Redesigning a minibinder for an Amycolatopsis DUF732 protein

The target was a DUF732 domain-containing protein from Amycolatopsis.

Target sequence: MNRTIARATGAAVVLAGLMTLAPSVASAEETRAFLGTTVEKTSASAKRTALQQAYDHASAYGYTQDQCVIIHLYSVKISFVMYRGEAGIHCTK

Starting binder sequence: DEEDEDDKELEFFIKKYSFKTFLEIFKQFVEQGGLDPKVVLLRYLRVKKKLAGKKVSPKLMKKYEKLAEKVIKASGSGDFEEELKELLSQ

Computed backbone of the complex, before any changes:
Amino acid sequence: MNRTIARATGAAVVLAGLMTLAPSVASAEETRAFLGTTVEKTSASAKRTALQQAYDHASAYGYTQDQCVIIHLYSVKISFVMYRGEAGIHCTK
Amino acid sequence: DEEDEDDKELEFFIKKYSFKTFLEIFKQFVEQGGLDPKVVLLRYLRVKKKLAGKKVSPKLMKKYEKLAEKVIKASGSGDFEEELKELLSQ
């Protein structure tokens, strides 16, 4: 009931669990690479979709996008109308 | 220019991480499959040379291709640091 009392600071108390998440979790350095591949109608879409797939794979292992660095982002025309996209990311938490 | 934007991300990686770190990631890519390992390596080498402010001649590109083949054959596990340094100095 003290939401008004924590007006400047109280919005943060909604996430008291956030305090326990950040300081109480013993971070082991965990690094992992993830890949994405796709086929799309444009080079840009192929790269974007491949990269999103790599991020989705990383998310399943608990990595957020801001924990990852892109090290490979590539497309190639594989037919008159299609491009293959490739992405590789390196994530650390 | 799409190529310039793609190079920017790899430039960031190269400035932050060593070649040894790149090779560890490369080993994971080879194990997982789905990427063309020669493209991965040659792009890395080209961008690393570009950051050193030098053009890659056709003769030097052939040497990069030979280094890439050696790294792929070793699945990224060998010690290539001195050969890389020598090629980057050219």

All structures and changes in binding here were predicted by computer, not measured.

Round 1. Carrying L10Q, the binder was predicted to bind worse than the starting design, the first baseline. L10, in the binder's first helix, had rested against target I71, and the variant had no reliable pose. Glutamine's polar amide was probably a poor partner for that greasy strand residue.

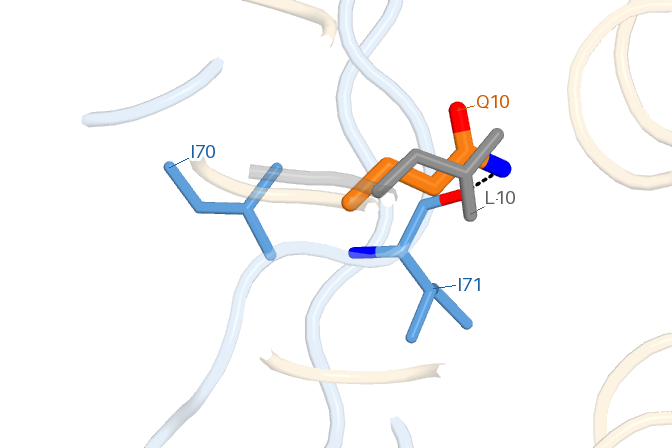
L10Q beside target I70 and I71, with the old side chain gray, the new one orange and target residues blue. The close-ups each come from a single predicted structure, whose polar contacts are dashed; the text follows the consensus of the predictions, so the two can differ.

Round 2. For the E9T+L35M variant, predicted binding strength shrank. Binder E9, in the first helix, had touched target I70, while the binder's loop residue L35 had nestled against target L35, H72 and E86. The variant's placement was uncertain, and neither swap could be singled out.

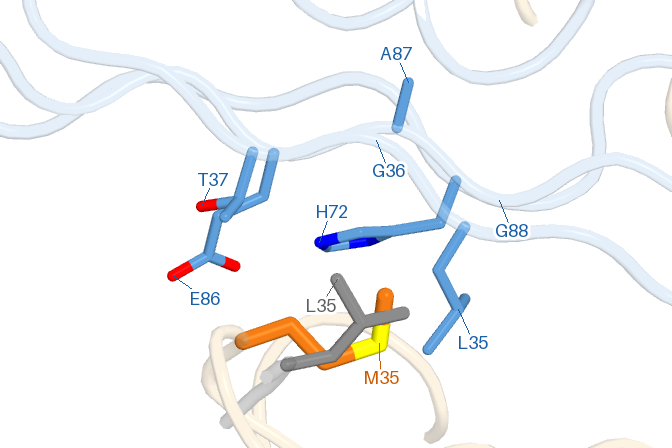
Binder swap L35M near target L35, H72 and E86.

Round 3. Following E2M+R43I, predicted affinity fell far below the baseline. Binder E2, in the opening loop, had formed a salt bridge with target K47, and R43, in the third helix, had only grazed target L73. Methionine cannot keep that charge pairing, a plausible cost, though no dependable pose emerged to show it.

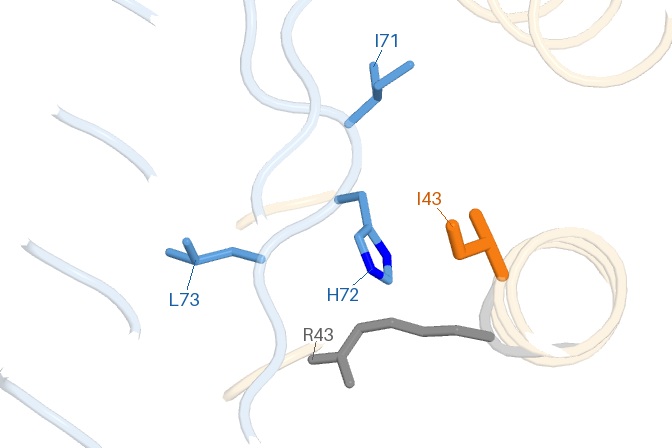
R43I laid onto the baseline pose, near target I71, H72 and L73.

Round 4. With I25L included, the binder was expected to underperform the baseline badly. I25, in its second helix, had sat against target I71 and H90. The variant found no clear binding position. Since leucine and isoleucine are equal in size, this spot appeared sensitive to side-chain shape.

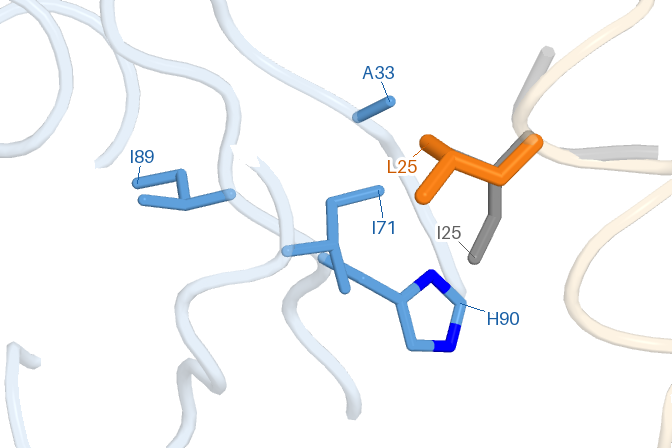
I25L laid onto the baseline pose, among target A33, I71 and H90.

Round 5. I25R+Q32I was expected to weaken the complex greatly. On the binder's second helix, I25 had met target I71 and H90, and Q32 had met target L35. A long, charged arginine may have been hard to accommodate, but the pose was uncertain and Q32I could also have contributed.

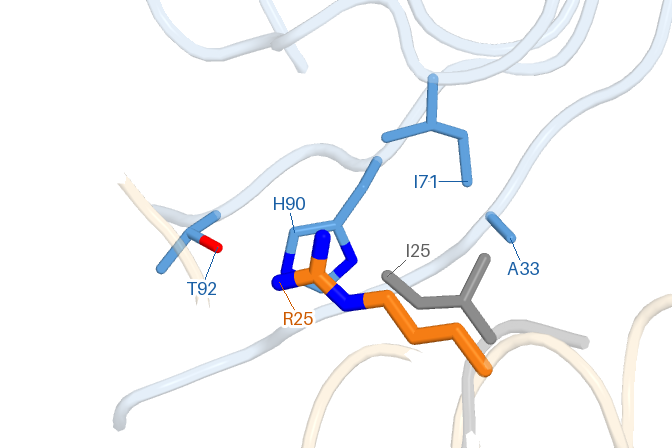
I25R laid onto the baseline pose, near target I71, H90 and T92.

Round 6. Carrying L10M+L35P+S75E, the binder was predicted to bind far worse. Binder L10 had contacted target I71, binder L35 had contacted target L35, H72 and E86, and loop residue S75 had no regular partner. Proline might have distorted the loop whose G34 and D36 made backbone hydrogen bonds to target R84 and E86, though no trustworthy pose confirmed this.

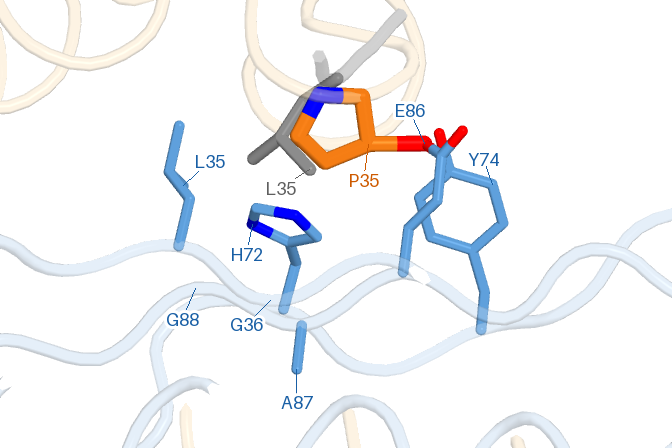
Binder swap L35P near target L35, H72, Y74 and E86.

Round 7. For the L10F+F29Y variant, computed binding strength shrank sharply. Binder L10 had leaned on target I71, and F29, in the second helix, had covered target A33, L35 and G88. The variant could not be placed reliably. Added bulk at either site, or a buried tyrosine hydroxyl, may have been responsible.

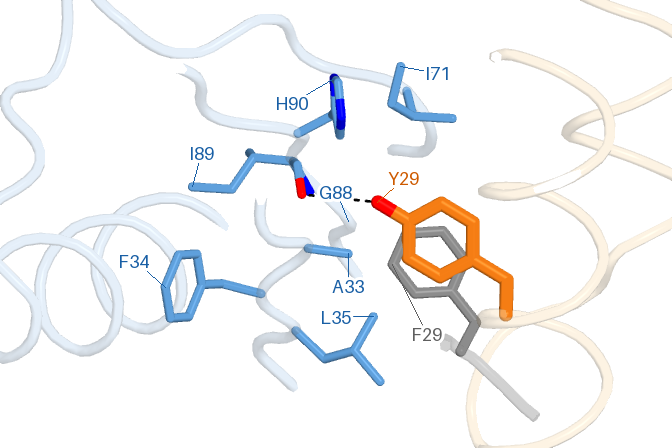
F29Y among target A33, L35, I71 and G88.

Round 8. Following E9N+F12I+I25V, predicted affinity increased, and this variant became the baseline. Each binder position kept its partners: N9 and I12 in the first helix lay against target I70 and V69 respectively, and V25 against target I71 and H90. All three side chains were smaller, which perhaps let the helices settle more comfortably, but none could take the credit alone.

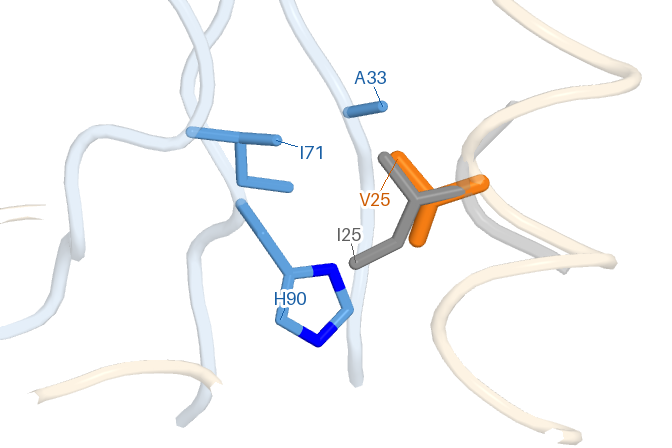
I25V beside target A33, I71 and H90.

Round 9. With G33A included, the binder was expected to trail the baseline by a wide margin. Binder G33, in the loop after the second helix, had merely brushed target L35, so contacts did not explain the drop or the lack of a settled pose. The turn may have needed backbone angles that only glycine adopts easily.

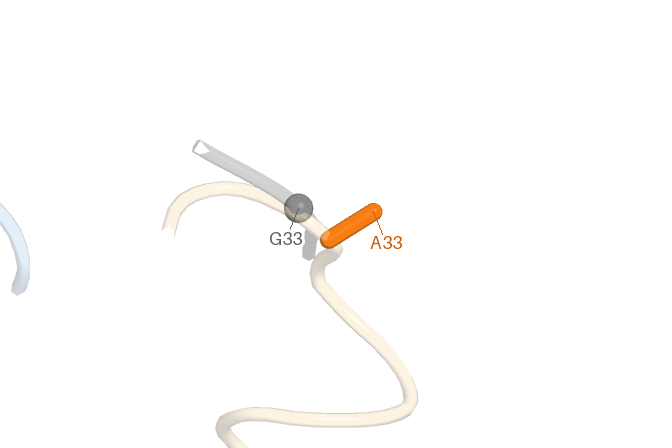
G33A, with no target residue close enough to draw.

Round 10. D4E was expected to leave the complex about as strong as before. This position in the binder's first helix made no lasting target contact with either acid, so the extra length probably mattered little. The swap was not kept.

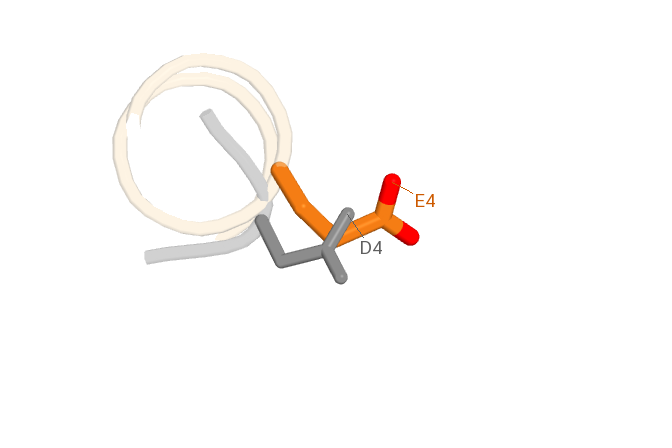
D4E, with no target residue within drawing range.

Round 11. Carrying V25A, the binder was predicted to bind better, and it became the baseline. Valine had pressed against target I71 and H90, whereas alanine only skimmed those residues and target A33. Closer contact here was therefore not the explanation. More likely, a small side chain left room for neighboring residues to fit against the target's strands, consistent with the earlier leucine, arginine and valine variants.

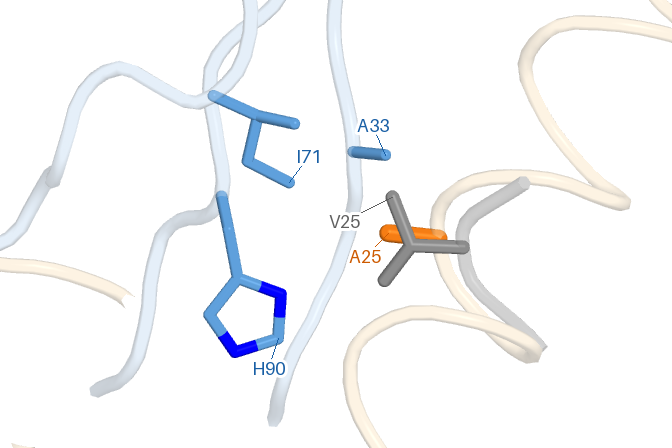
V25A beside target A33, I71 and H90.

Round 12. For the F13W+Y17T+L35F variant, modelled binding strength dropped steeply. Binder F13, in the first helix, had spanned target V69, I71 and H90. Y17, in the following loop, had rested on target H90 and hydrogen-bonded to T92, while binder L35 had met target L35, H72, E86 and A87. Larger rings at 13 and 35 or the missing ring at 17 could have hurt, but the pose was unresolved.

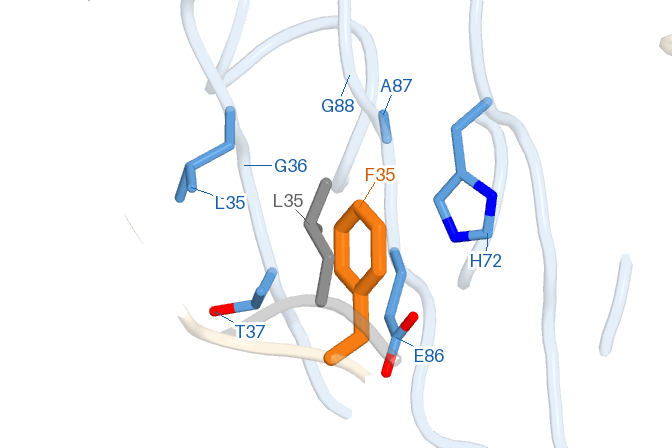
Binder swap L35F laid onto the baseline pose, near target L35, H72 and E86.

Round 13. Following Y17F+G33T, predicted affinity decreased greatly. Binder Y17 lost the hydroxyl that had bonded to target T92, and the loop glycine near target L35 gave way to a branched residue. No reliable pose emerged. Given round 9, losing the glycine might have been enough, so the hydroxyl's value remained unknown.

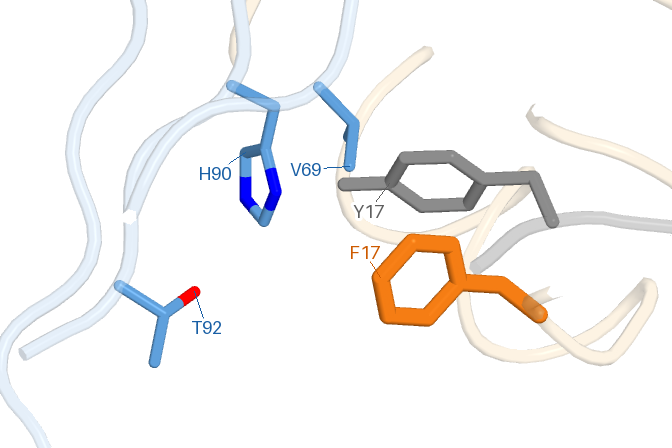
Y17F near target V69, H90 and T92.

Round 14. With F29L+V40M included, the binder was expected to outbind the baseline, and it took over that role. Binder L29 kept phenylalanine's contacts with target A33, I71 and G88 and added F34 and L35. In the third helix, M40 reached target I71 as well as valine's partner, H72. Binder Q32 gained hydrogen bonds to the backbone of target A33 and L35, although binder F22 left target I71 and binder L35 left target E86 and A87. A smaller leucine may have let the second helix approach the strand while methionine extended its reach, but neither swap was tested alone.

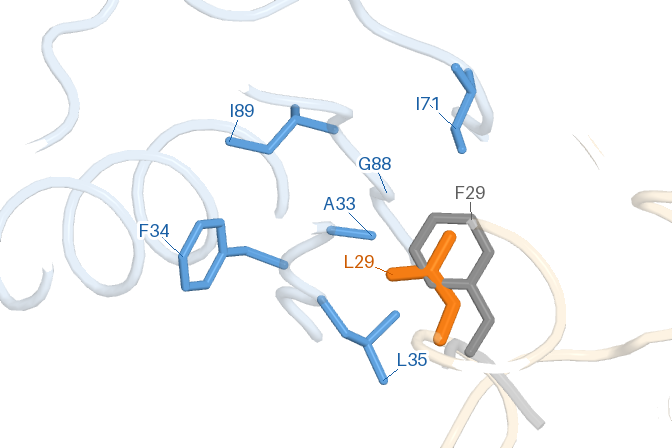
F29L among target A33, F34, L35, I71 and G88.

Round 15. Q32Y was expected to leave binding about unchanged, and it was not carried forward. Tyrosine kept the hydrogen bond to the backbone of target A33, lost the one to target L35, and spread its packing from L35 onto A33 and F34. Binder F22 and L35 regained target I71 and E86 respectively, while binder L29 lost I71. These gains and losses seemed to cancel.

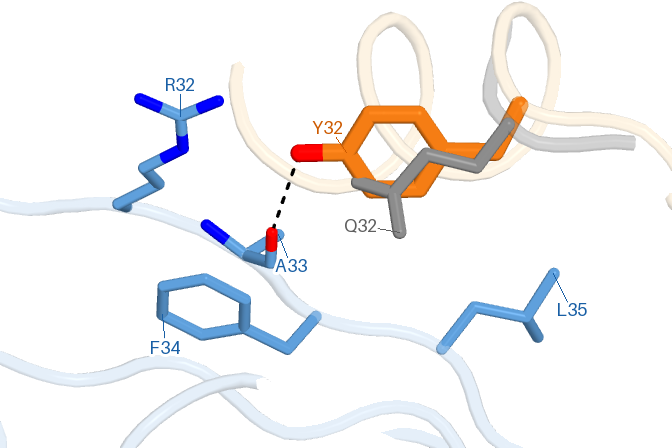
Q32Y alongside target R32, A33, F34 and L35.

Round 16. Carrying L29I+M40S, the binder was predicted to bind far worse. I29 lost target F34, and S40 traded methionine's packing against target I71 and H72 for a hydrogen bond to H72. Despite some new contacts elsewhere, the binder's loop lost its backbone bonds to target R84 and E86 and its packing against target L35. Reduced hydrophobic coverage and a shifted loop were plausible causes, with neither swap isolated.

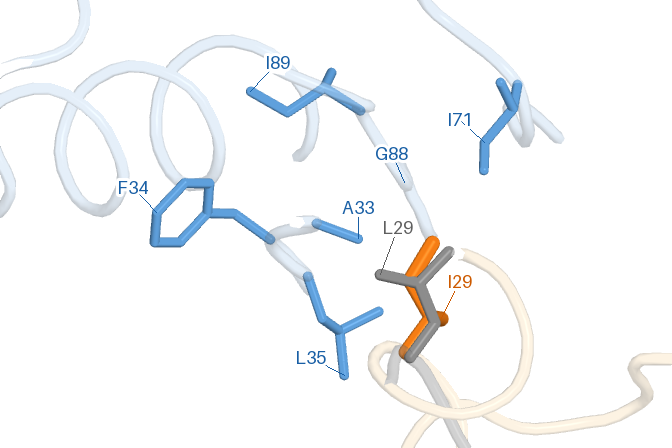
L29I among target A33, F34, L35, I71 and G88.

Round 17. For the D6E variant, predicted binding strength held about level. Either acid, projecting from the binder's first helix, formed a salt bridge with target K47 and touched target L73. Side-chain length apparently mattered little when the charge was preserved, and the baseline kept D6.

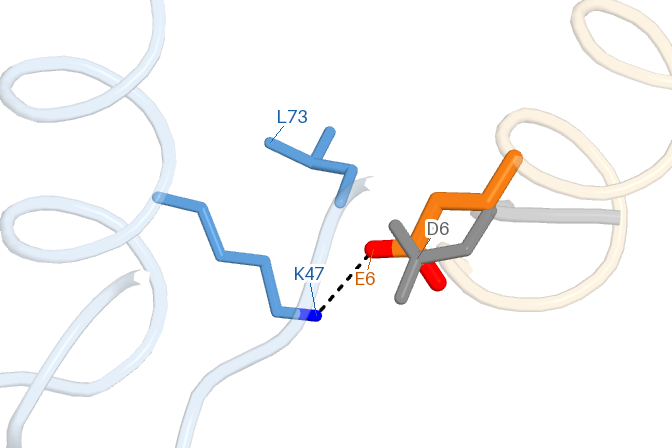
D6E beside target K47 and L73.

The best design came from round 14 and carried E9N+F12I+I25A+F29L+V40M. It was predicted to bind far better than the start, with a confidently modelled interface.

Final binder sequence: DEEDEDDKNLEIFIKKYSFKTFLEAFKQLVEQGGLDPKVMLLRYLRVKKKLAGKKVSPKLMKKYEKLAEKVIKASGSGDFEEELKELLSQ

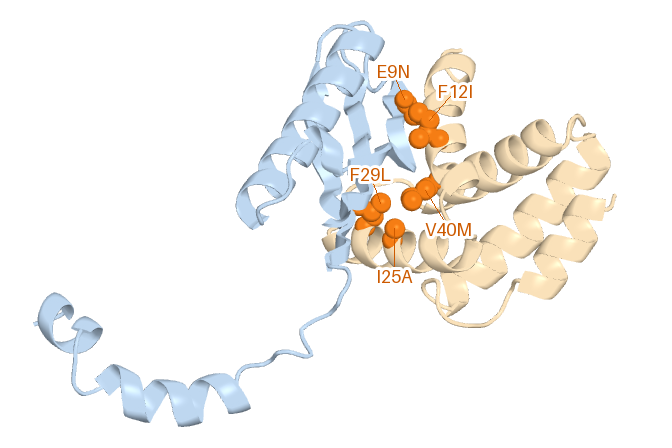
The final complex, with the target pale blue, the binder pale orange and side chains that differ from the start as orange spheres.

The predictions favored a binder that covered the target's strands with well-fitted hydrophobic side chains. Binder L10, I12, F13 and Y17 covered the patch formed by target V69, I71 and H90, with N9 against I70. Alanine at binder position 25 was the only gain traced to a single swap. Leucine at 29, facing target A33 through L35, and methionine at 40, over target I71 and H72, were favored as a pair.

Around that core, the favored design kept acids at binder positions 2 and 6 for target K47, and a hydrogen-bonding side chain at 32, where glutamine and tyrosine fared alike. It also preserved the binder loop from G33 to D36, whose backbone met target R84 and E86. The predictions argued most directly against glutamine at 10, leucine at 25 and replacing G33. Larger rings at 10, 13 or 29, replacements for binder L35, arginine at 25 and serine at 40 also looked risky, though each was tried only alongside other swaps.